Designing a minibinder against a bacterial DUF4279 domain-containing protein

Target sequence: MNAPVSAAELKEKLKKEKTIEVCGLAFRIRRVPLLFLGDETADFWSIARQGKDALAKRINELIANPKLPQFRRVLLYGVISPKICVGDEDKDAVPVDAILSEYSLAVGLYVEIINFTLDSITKET

Starting binder sequence: NEEEDLERMRSFLNRLREKIEAMPPATSPEDKAKKFDSLWDILMSDDFQEEFERIKDSLEGNALLSRVFRYRIFALIFAALR

The two are predicted to dock like this:
Amino acid sequence: MNAPVSAAELKEKLKKEKTIEVCGLAFRIRRVPLLFLGDETADFWSIARQGKDALAKRINELIANPKLPQFRRVLLYGVISPKICVGDEDKDAVPVDAILSEYSLAVGLYVEIINFTLDSITKET
Amino acid sequence: NEEEDLERMRSFLNRLREKIEAMPPATSPEDKAKKFDSLWDILMSDDFQEEFERIKDSLEGNALLSRVFRYRIFALIFAALR
Repeated sequence: MNAPVSAAELKEKLKKEKTIEVCGLAFRIRRVPLLFLGDETADFWSIARQGKDALAKRINELIANPKLPQFRRVLLYGVISPKICVGDEDKDAVPVDAILSEYSLAVGLYVEIINFTLDSITKET
Repeated sequence: NEEEDLERMRSFLNRLREKIEAMPPATSPEDKAKKFDSLWDILMSDDFQEEFERIKDSLEGNALLSRVFRYRIFALIFAALR
């Protein structure tokens, strides 16, 4: 049984959003529902046992595949600022596909949103 | 019990993060390929494979923590390859 939560720890757990930096740019993000994460993430150890090429292929499929709805859902929902949208009709928003075409930006945002989401479950900051 | 599982998960993830962070940063495609090779070697090491299987088996029946564990590993791998 753990010690009672501190006030600082609880306050941090209750934060609704977080400001992060990816590729030198500041973003505001929020947690996503765990349902958004799906089962698409394979067991990387079992894939790695099949060989380096199999793991590389799987990683590329997860990031570069335009039919991978998990990355789209996480970015669209998890990025508060700037506003992210499907398509390019909202001139005050950034098309999600523009972000997905920039590997370092897409991965950085995805990782930060996932970690922020999971921190609420495992007492991480 | 759940607290023991959380400690095992946290310890494993911290060790994996330390191994990944010890790798040099990579900016060129050649250096990124070398970094990927190093990551693959870490994942295939007996230490990490055996402990991963022990944690996975211990989390059997706890769907939430199993999912958290897999996604934490996923996030570490993706951050390493960014």

The site is mostly helical. It includes the target's F44 and W45, a nonpolar stretch with L55, I59 and L62, and a helix bearing V111, L118 and D119. The binder meets it mainly through helices 2 and 4. All structures and changes in binding here are computed, and none has been checked by experiment. Each round alters the baseline, meaning the best binder so far.

1. The binder's F52, in helix 3, rests against target D43 and W45. Does F52K weaken the interaction? No, predicted binding is essentially unaffected, and the baseline stays. The lysine still touches target W45, which may be enough despite the like charge of target R49 nearby.

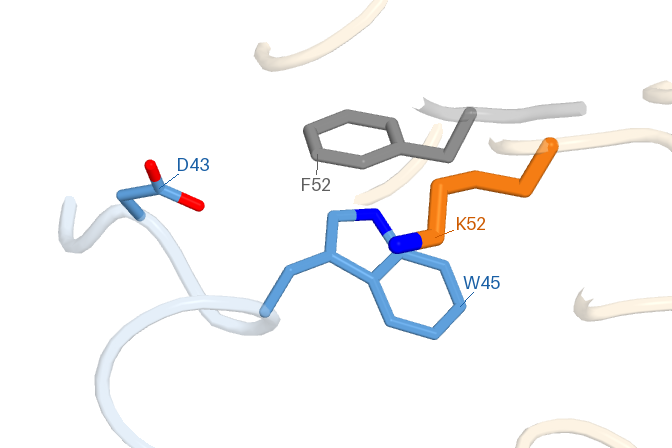
F52K beside target D43 and W45, with the old side chain gray, the new one orange and target residues blue. In every panel, a dashed line is a polar contact in that particular model; the text goes by what most predictions agree on, which may be fewer bonds.

2. In helix 1, the binder's R10 hydrogen-bonds to the backbone of target T122 and pairs with target E124. Is R10T better, worse or the same as the baseline? About the same in the prediction, so it is not kept. Threonine makes no lasting contact with the target, suggesting that these polar links contribute little.

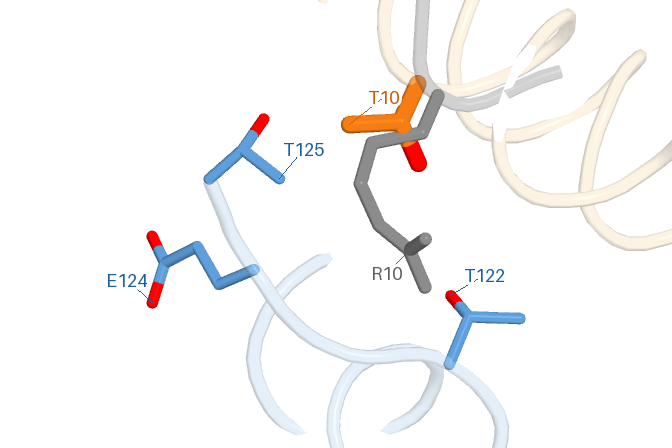
R10T with target T122, E124 and T125.

3. The binder's V68, in helix 4, sits against target L118 and I121. Does V68L help, hurt or make no difference? It hurts predicted binding and is dropped. The variant cannot be placed reliably on the target, so crowding by the longer side chain is only a guess.

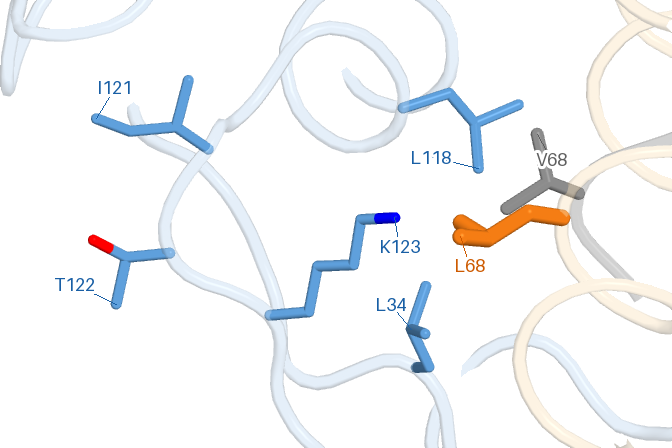
V68L with target L118, I121 and T122.

4. The binder's F52 still lies against target D43 and W45. Does F52H weaken the interaction? No, the modelled interaction tightens, and this becomes the baseline. Histidine stays against target W45 and adds a hydrogen bond to it. A ring that can also hydrogen-bond may offer what neither phenylalanine nor lysine does.

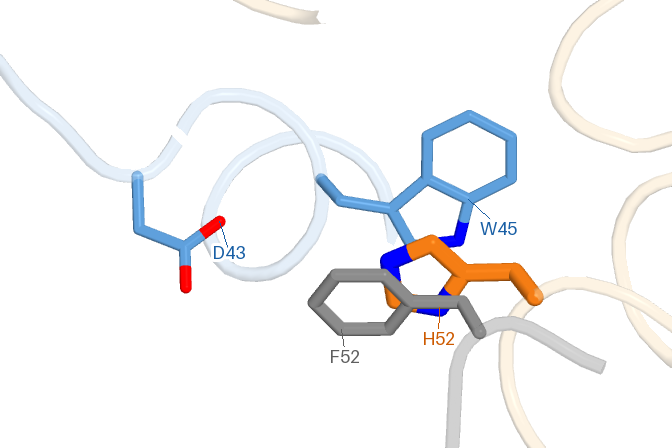
F52H with target D43 and W45.

5. In helix 4, the binder's F74 contacts target T41, F44 and Y110. Is F74E better, worse or the same? Better, by prediction, and it joins F52H in the baseline. Glutamate still touches target T41 and F44 and forms a salt bridge with target K67. That pairing probably outweighs the loss of the ring.

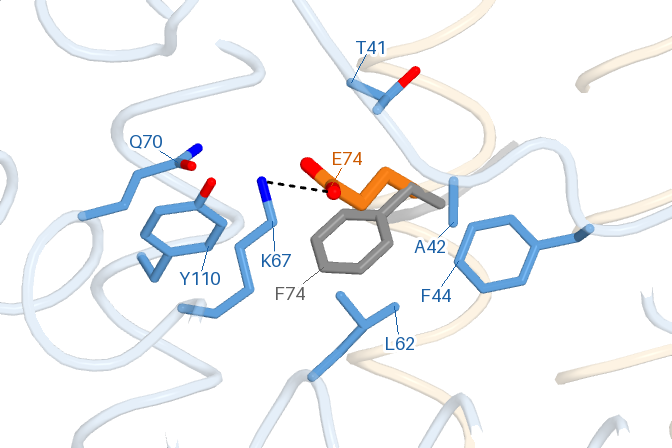
F74E with target T41, F44, K67 and Y110.

6. The binder's last residue, R82, leans on target V107. How does R82A rate: helpful, harmful or neutral? Neutral for computed binding, and it is not kept. Alanine touches target Y103 and V107, so a long, charged side chain seems unnecessary here.

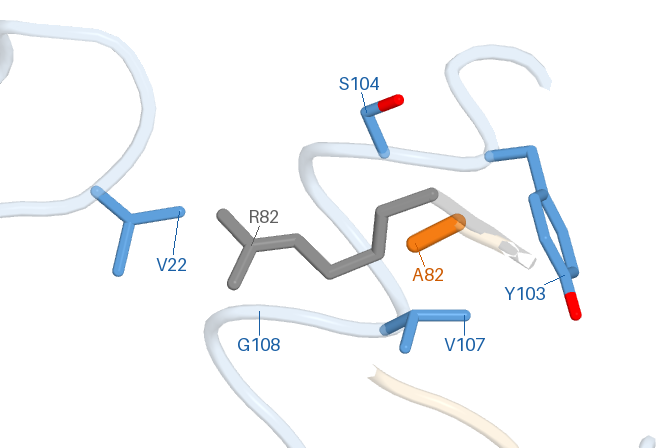
R82A with target Y103 and V107.

7. In helix 2, the binder's M44 lies against target A48 and R49. Does M44W weaken the interaction? Yes, predicted binding falls sharply, and methionine stays. Tryptophan has the same neighbors, but the binder's W40 and L43 lose their hydrogen bonds to target A48 and W45. The bulky ring may disturb how this helix sits.

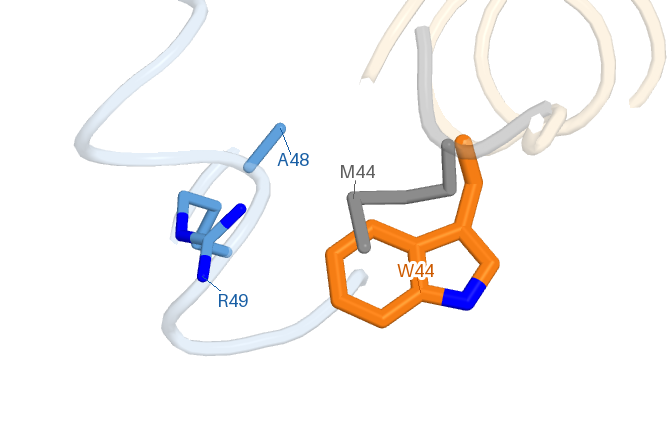
M44W with target A48 and R49.

8. In helix 4, the binder's Y71 contacts target L37, G38 and T41, its R72 engages target N115, L118, D119 and T122, and its I77 touches target F44 and I59. Is Y71T/R72H/I77W better, worse or the same? Far worse in the prediction, and it is discarded. No dependable bound arrangement emerges. Lost polar bonds or added bulk could be responsible, but no single change can be blamed.

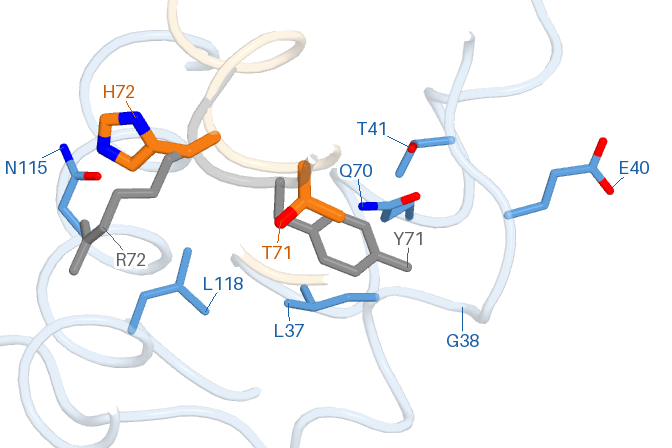
Y71T and R72H, laid onto the baseline's pose, with target L37, G38, T41, N115 and L118.

9. The binder's A75, in helix 4, only grazes target V111. Does A75R help, hurt or make no difference? It hurts modelled binding badly and is dropped. Arginine presses against target V111, while the binder's R72 loses its hydrogen bond to target N115. A long, charged side chain probably fits poorly beside this nonpolar patch.

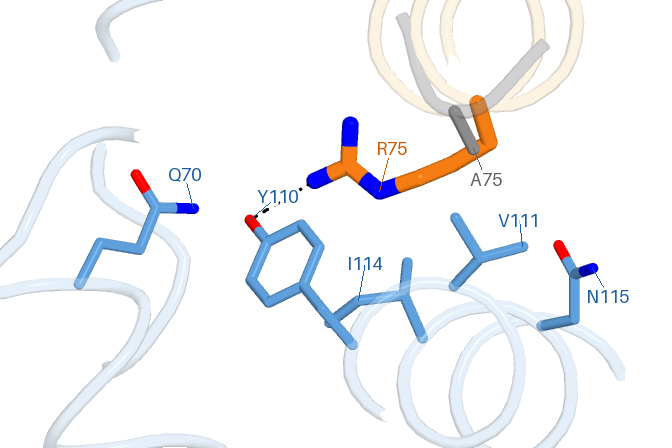
A75R with target V111, I114 and N115.

10. The binder's R72 forms a salt bridge with target D119 and hydrogen bonds with target N115, T122 and the L118 backbone. Does R72L weaken the interaction? Yes, by a wide predicted margin, so the baseline stands. The binder shifts, and leucine ends up against target F71 and Y110. The arginine's polar network, which leucine cannot reproduce, likely holds helix 4 in place.

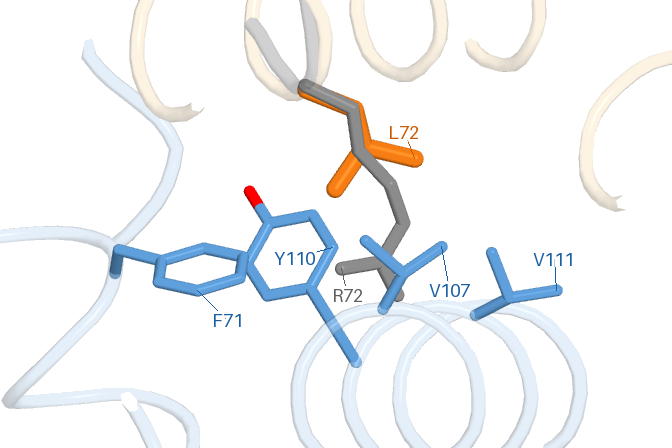
R72L, with the old binder laid onto the new pose, beside target F71, V107, Y110 and V111.

11. The binder's L43, in helix 2, touches target W45, A48 and L55, and its I73, in helix 4, touches target W45. Is L43A/I73V better, worse or the same? Worse, as computed, and it is set aside. Both smaller residues now lie against target F44, although the backbone hydrogen bond to target W45 survives. Thinner packing around that tryptophan may be the cost, but the two changes are not separated.

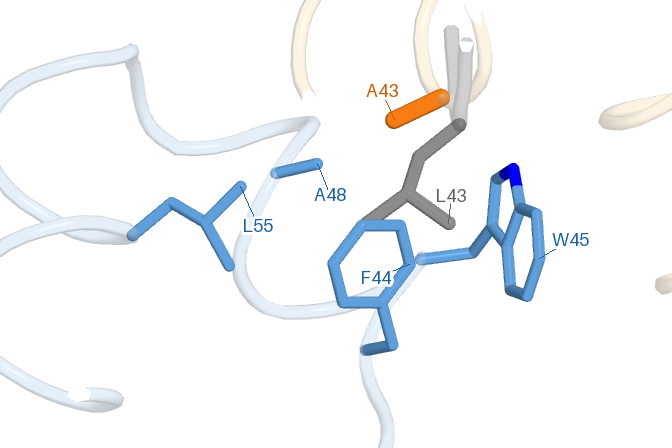
L43A with target F44, W45, A48 and L55.

12. The binder's F36, in helix 2, meets target A56, I59 and N60. Its R67, in helix 4, pairs with target D39 and bonds to the backbone of target L34 and G38. How does F36I/R67F rate: helpful, harmful or neutral? It helps predicted binding, and both changes enter the baseline. Isoleucine touches target A56, phenylalanine covers target L37, and the binder's R70 gains a hydrogen bond to the backbone of target D39. The new nonpolar contact may repay the lost salt bridge, though either change could drive the gain.

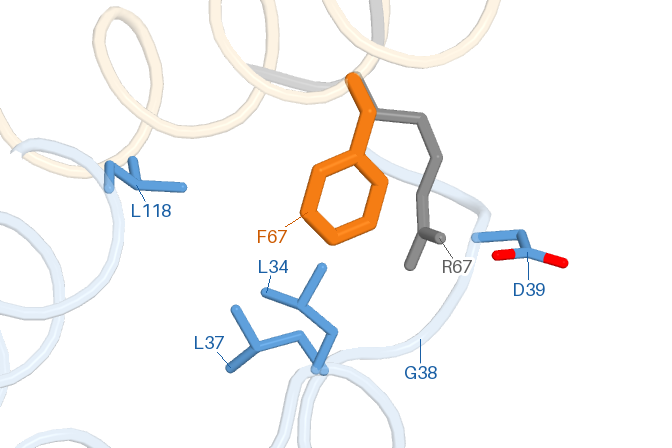
R67F with target L34, L37, G38 and D39.

13. In helix 2, the binder's W40 lies across target A48, G51, K52 and L55 and hydrogen-bonds to the backbone of that alanine. Does W40F weaken the interaction? No, modelled binding is essentially unchanged, and tryptophan stays. Phenylalanine covers the same residues without the bond, so the aromatic surface appears to matter more.

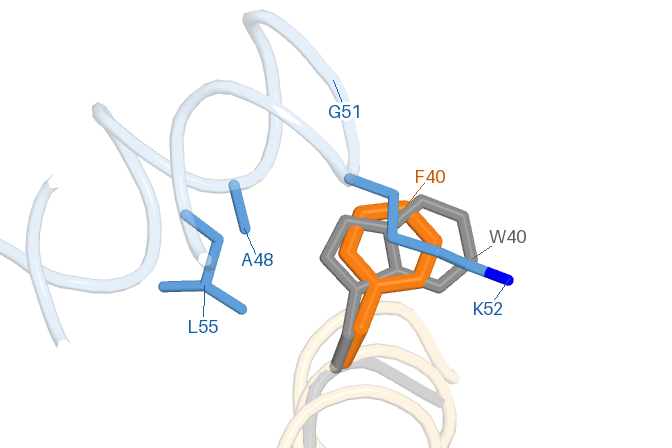
W40F with target A48, G51, K52 and L55.

14. The binder's L43 touches target W45, A48 and L55. In helix 4, its Y71 meets target L37, G38 and T41, and its F78 meets target L62, I63, F71 and Y110. Is L43M/Y71K/F78L better, worse or the same? Better in the prediction, and all three are carried forward. Methionine lies against target F44 and W45, and leucine settles among target L62, F71, V107, Y110 and V111. Lysine bonds to the backbone of target L37 and reaches target T41 and L118, despite the like charge of target K67. Flexible or smaller side chains may fit these surfaces more closely, but the credit cannot be divided.

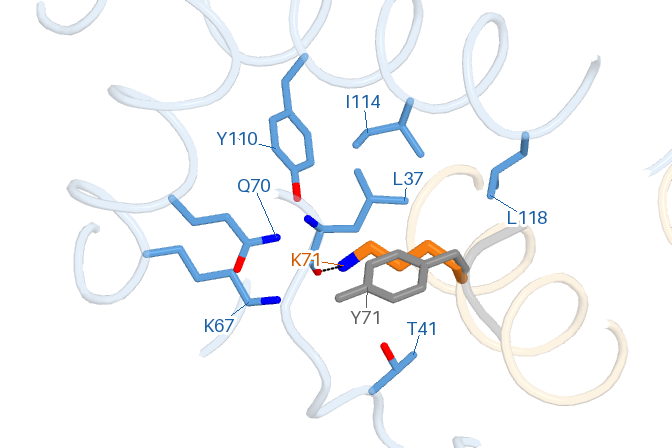
Y71K with target L37, T41, K67 and L118.

15. The binder's A75 brushes target V111 and N115, its I77 touches target F44 and I59, and its R82 contacts target S104, V107 and G108. Does A75I/I77M/R82S help, hurt or make no difference? It makes little predicted difference and is not kept. Isoleucine reaches target I114, methionine retains target F44, and serine hydrogen-bonds to target Y103. Position 75 seems to accept some nonpolar bulk, which points to arginine's length or charge as the earlier problem.

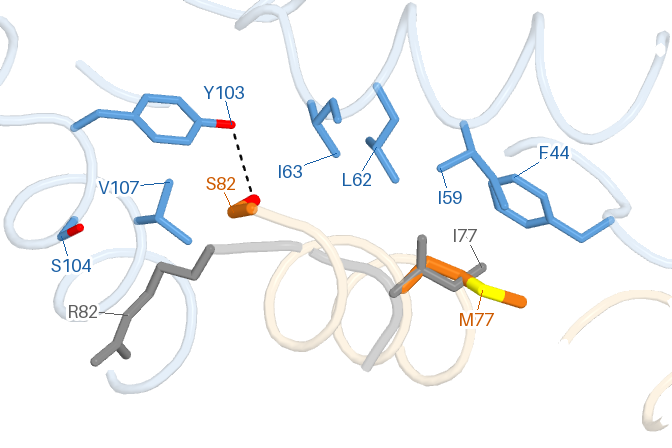
R82S and I77M with target F44, I59, Y103 and V107.

16. The binder's F12, in helix 1, touches target W45. Its R70, in helix 4, lies along target T41 and D43 and bonds to the threonine's backbone. Does F12L/R70K weaken the interaction? No, computed binding is about the same, and the baseline holds. Both replacements keep their neighbors, though lysine lacks the hydrogen bond. Similar chemistry probably suffices at both positions.

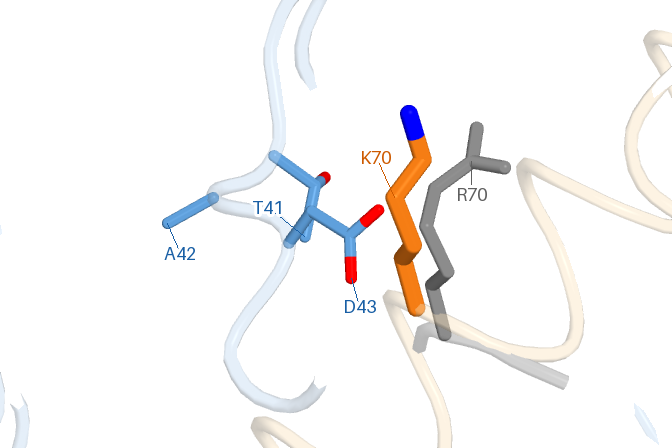
R70K with target T41, A42 and D43.

17. The binder's E2, in helix 1, has no stable target contact, its R70 meets target T41 and D43, and its R72 engages target N115, L118 and D119. Is E2M/R70F/R72Q better, worse or the same? Far worse, by prediction, and it is discarded. The binder shifts: methionine still finds no partner, phenylalanine stays on target T41 and D43, and glutamine touches target I114 without the former polar bonds. Losing R72 is the likeliest cause given round 10, although the other changes may contribute.

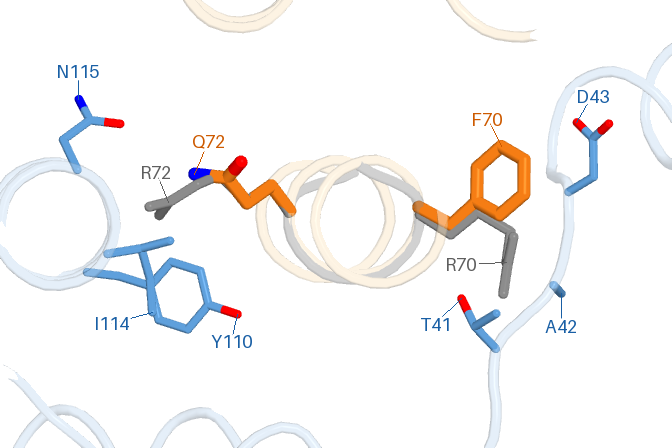
R72Q and R70F, with the old binder laid onto the new pose, beside target T41, D43, I114 and N115.

The best design comes from round 14. It carries F36I/L43M/F52H/R67F/Y71K/F74E/F78L and is predicted to bind far better than the starting binder.

Final binder sequence: NEEEDLERMRSFLNRLREKIEAMPPATSPEDKAKKIDSLWDIMMSDDFQEEHERIKDSLEGNALLSFVFRKRIEALILAALR

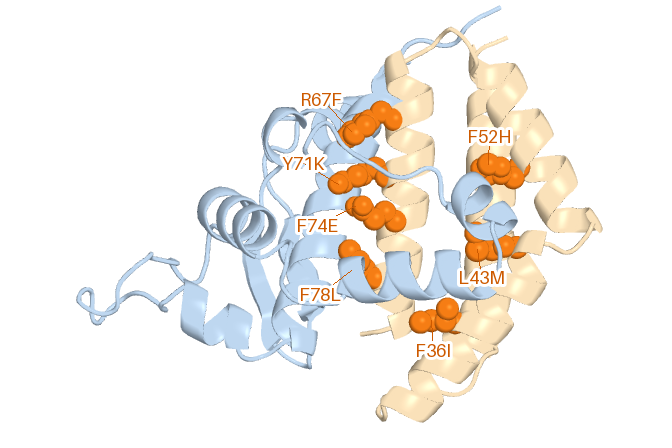
The whole final complex, with the target pale blue, the binder pale orange and side chains that differ from the start as orange spheres.

The predictions favor a binder whose helix 4 places two charges amid nonpolar packing: arginine at 72 for target D119 and N115, and glutamate at 74 for target K67. Around target F44 and W45, they favor histidine at binder position 52 and medium-sized nonpolar side chains at 43, 44 and 73. Either tryptophan or phenylalanine serves at 40, against the target's A48 to L55 stretch. The binder's I36 with F67, and its M43 with K71 and L78, are supported only as groups, while its positions 10 and 82 tolerate small residues.

The predictions argue against replacing the binder's R72, enlarging its V68 to leucine or its M44 to tryptophan, putting arginine at 75, or shrinking 43 and 73 together.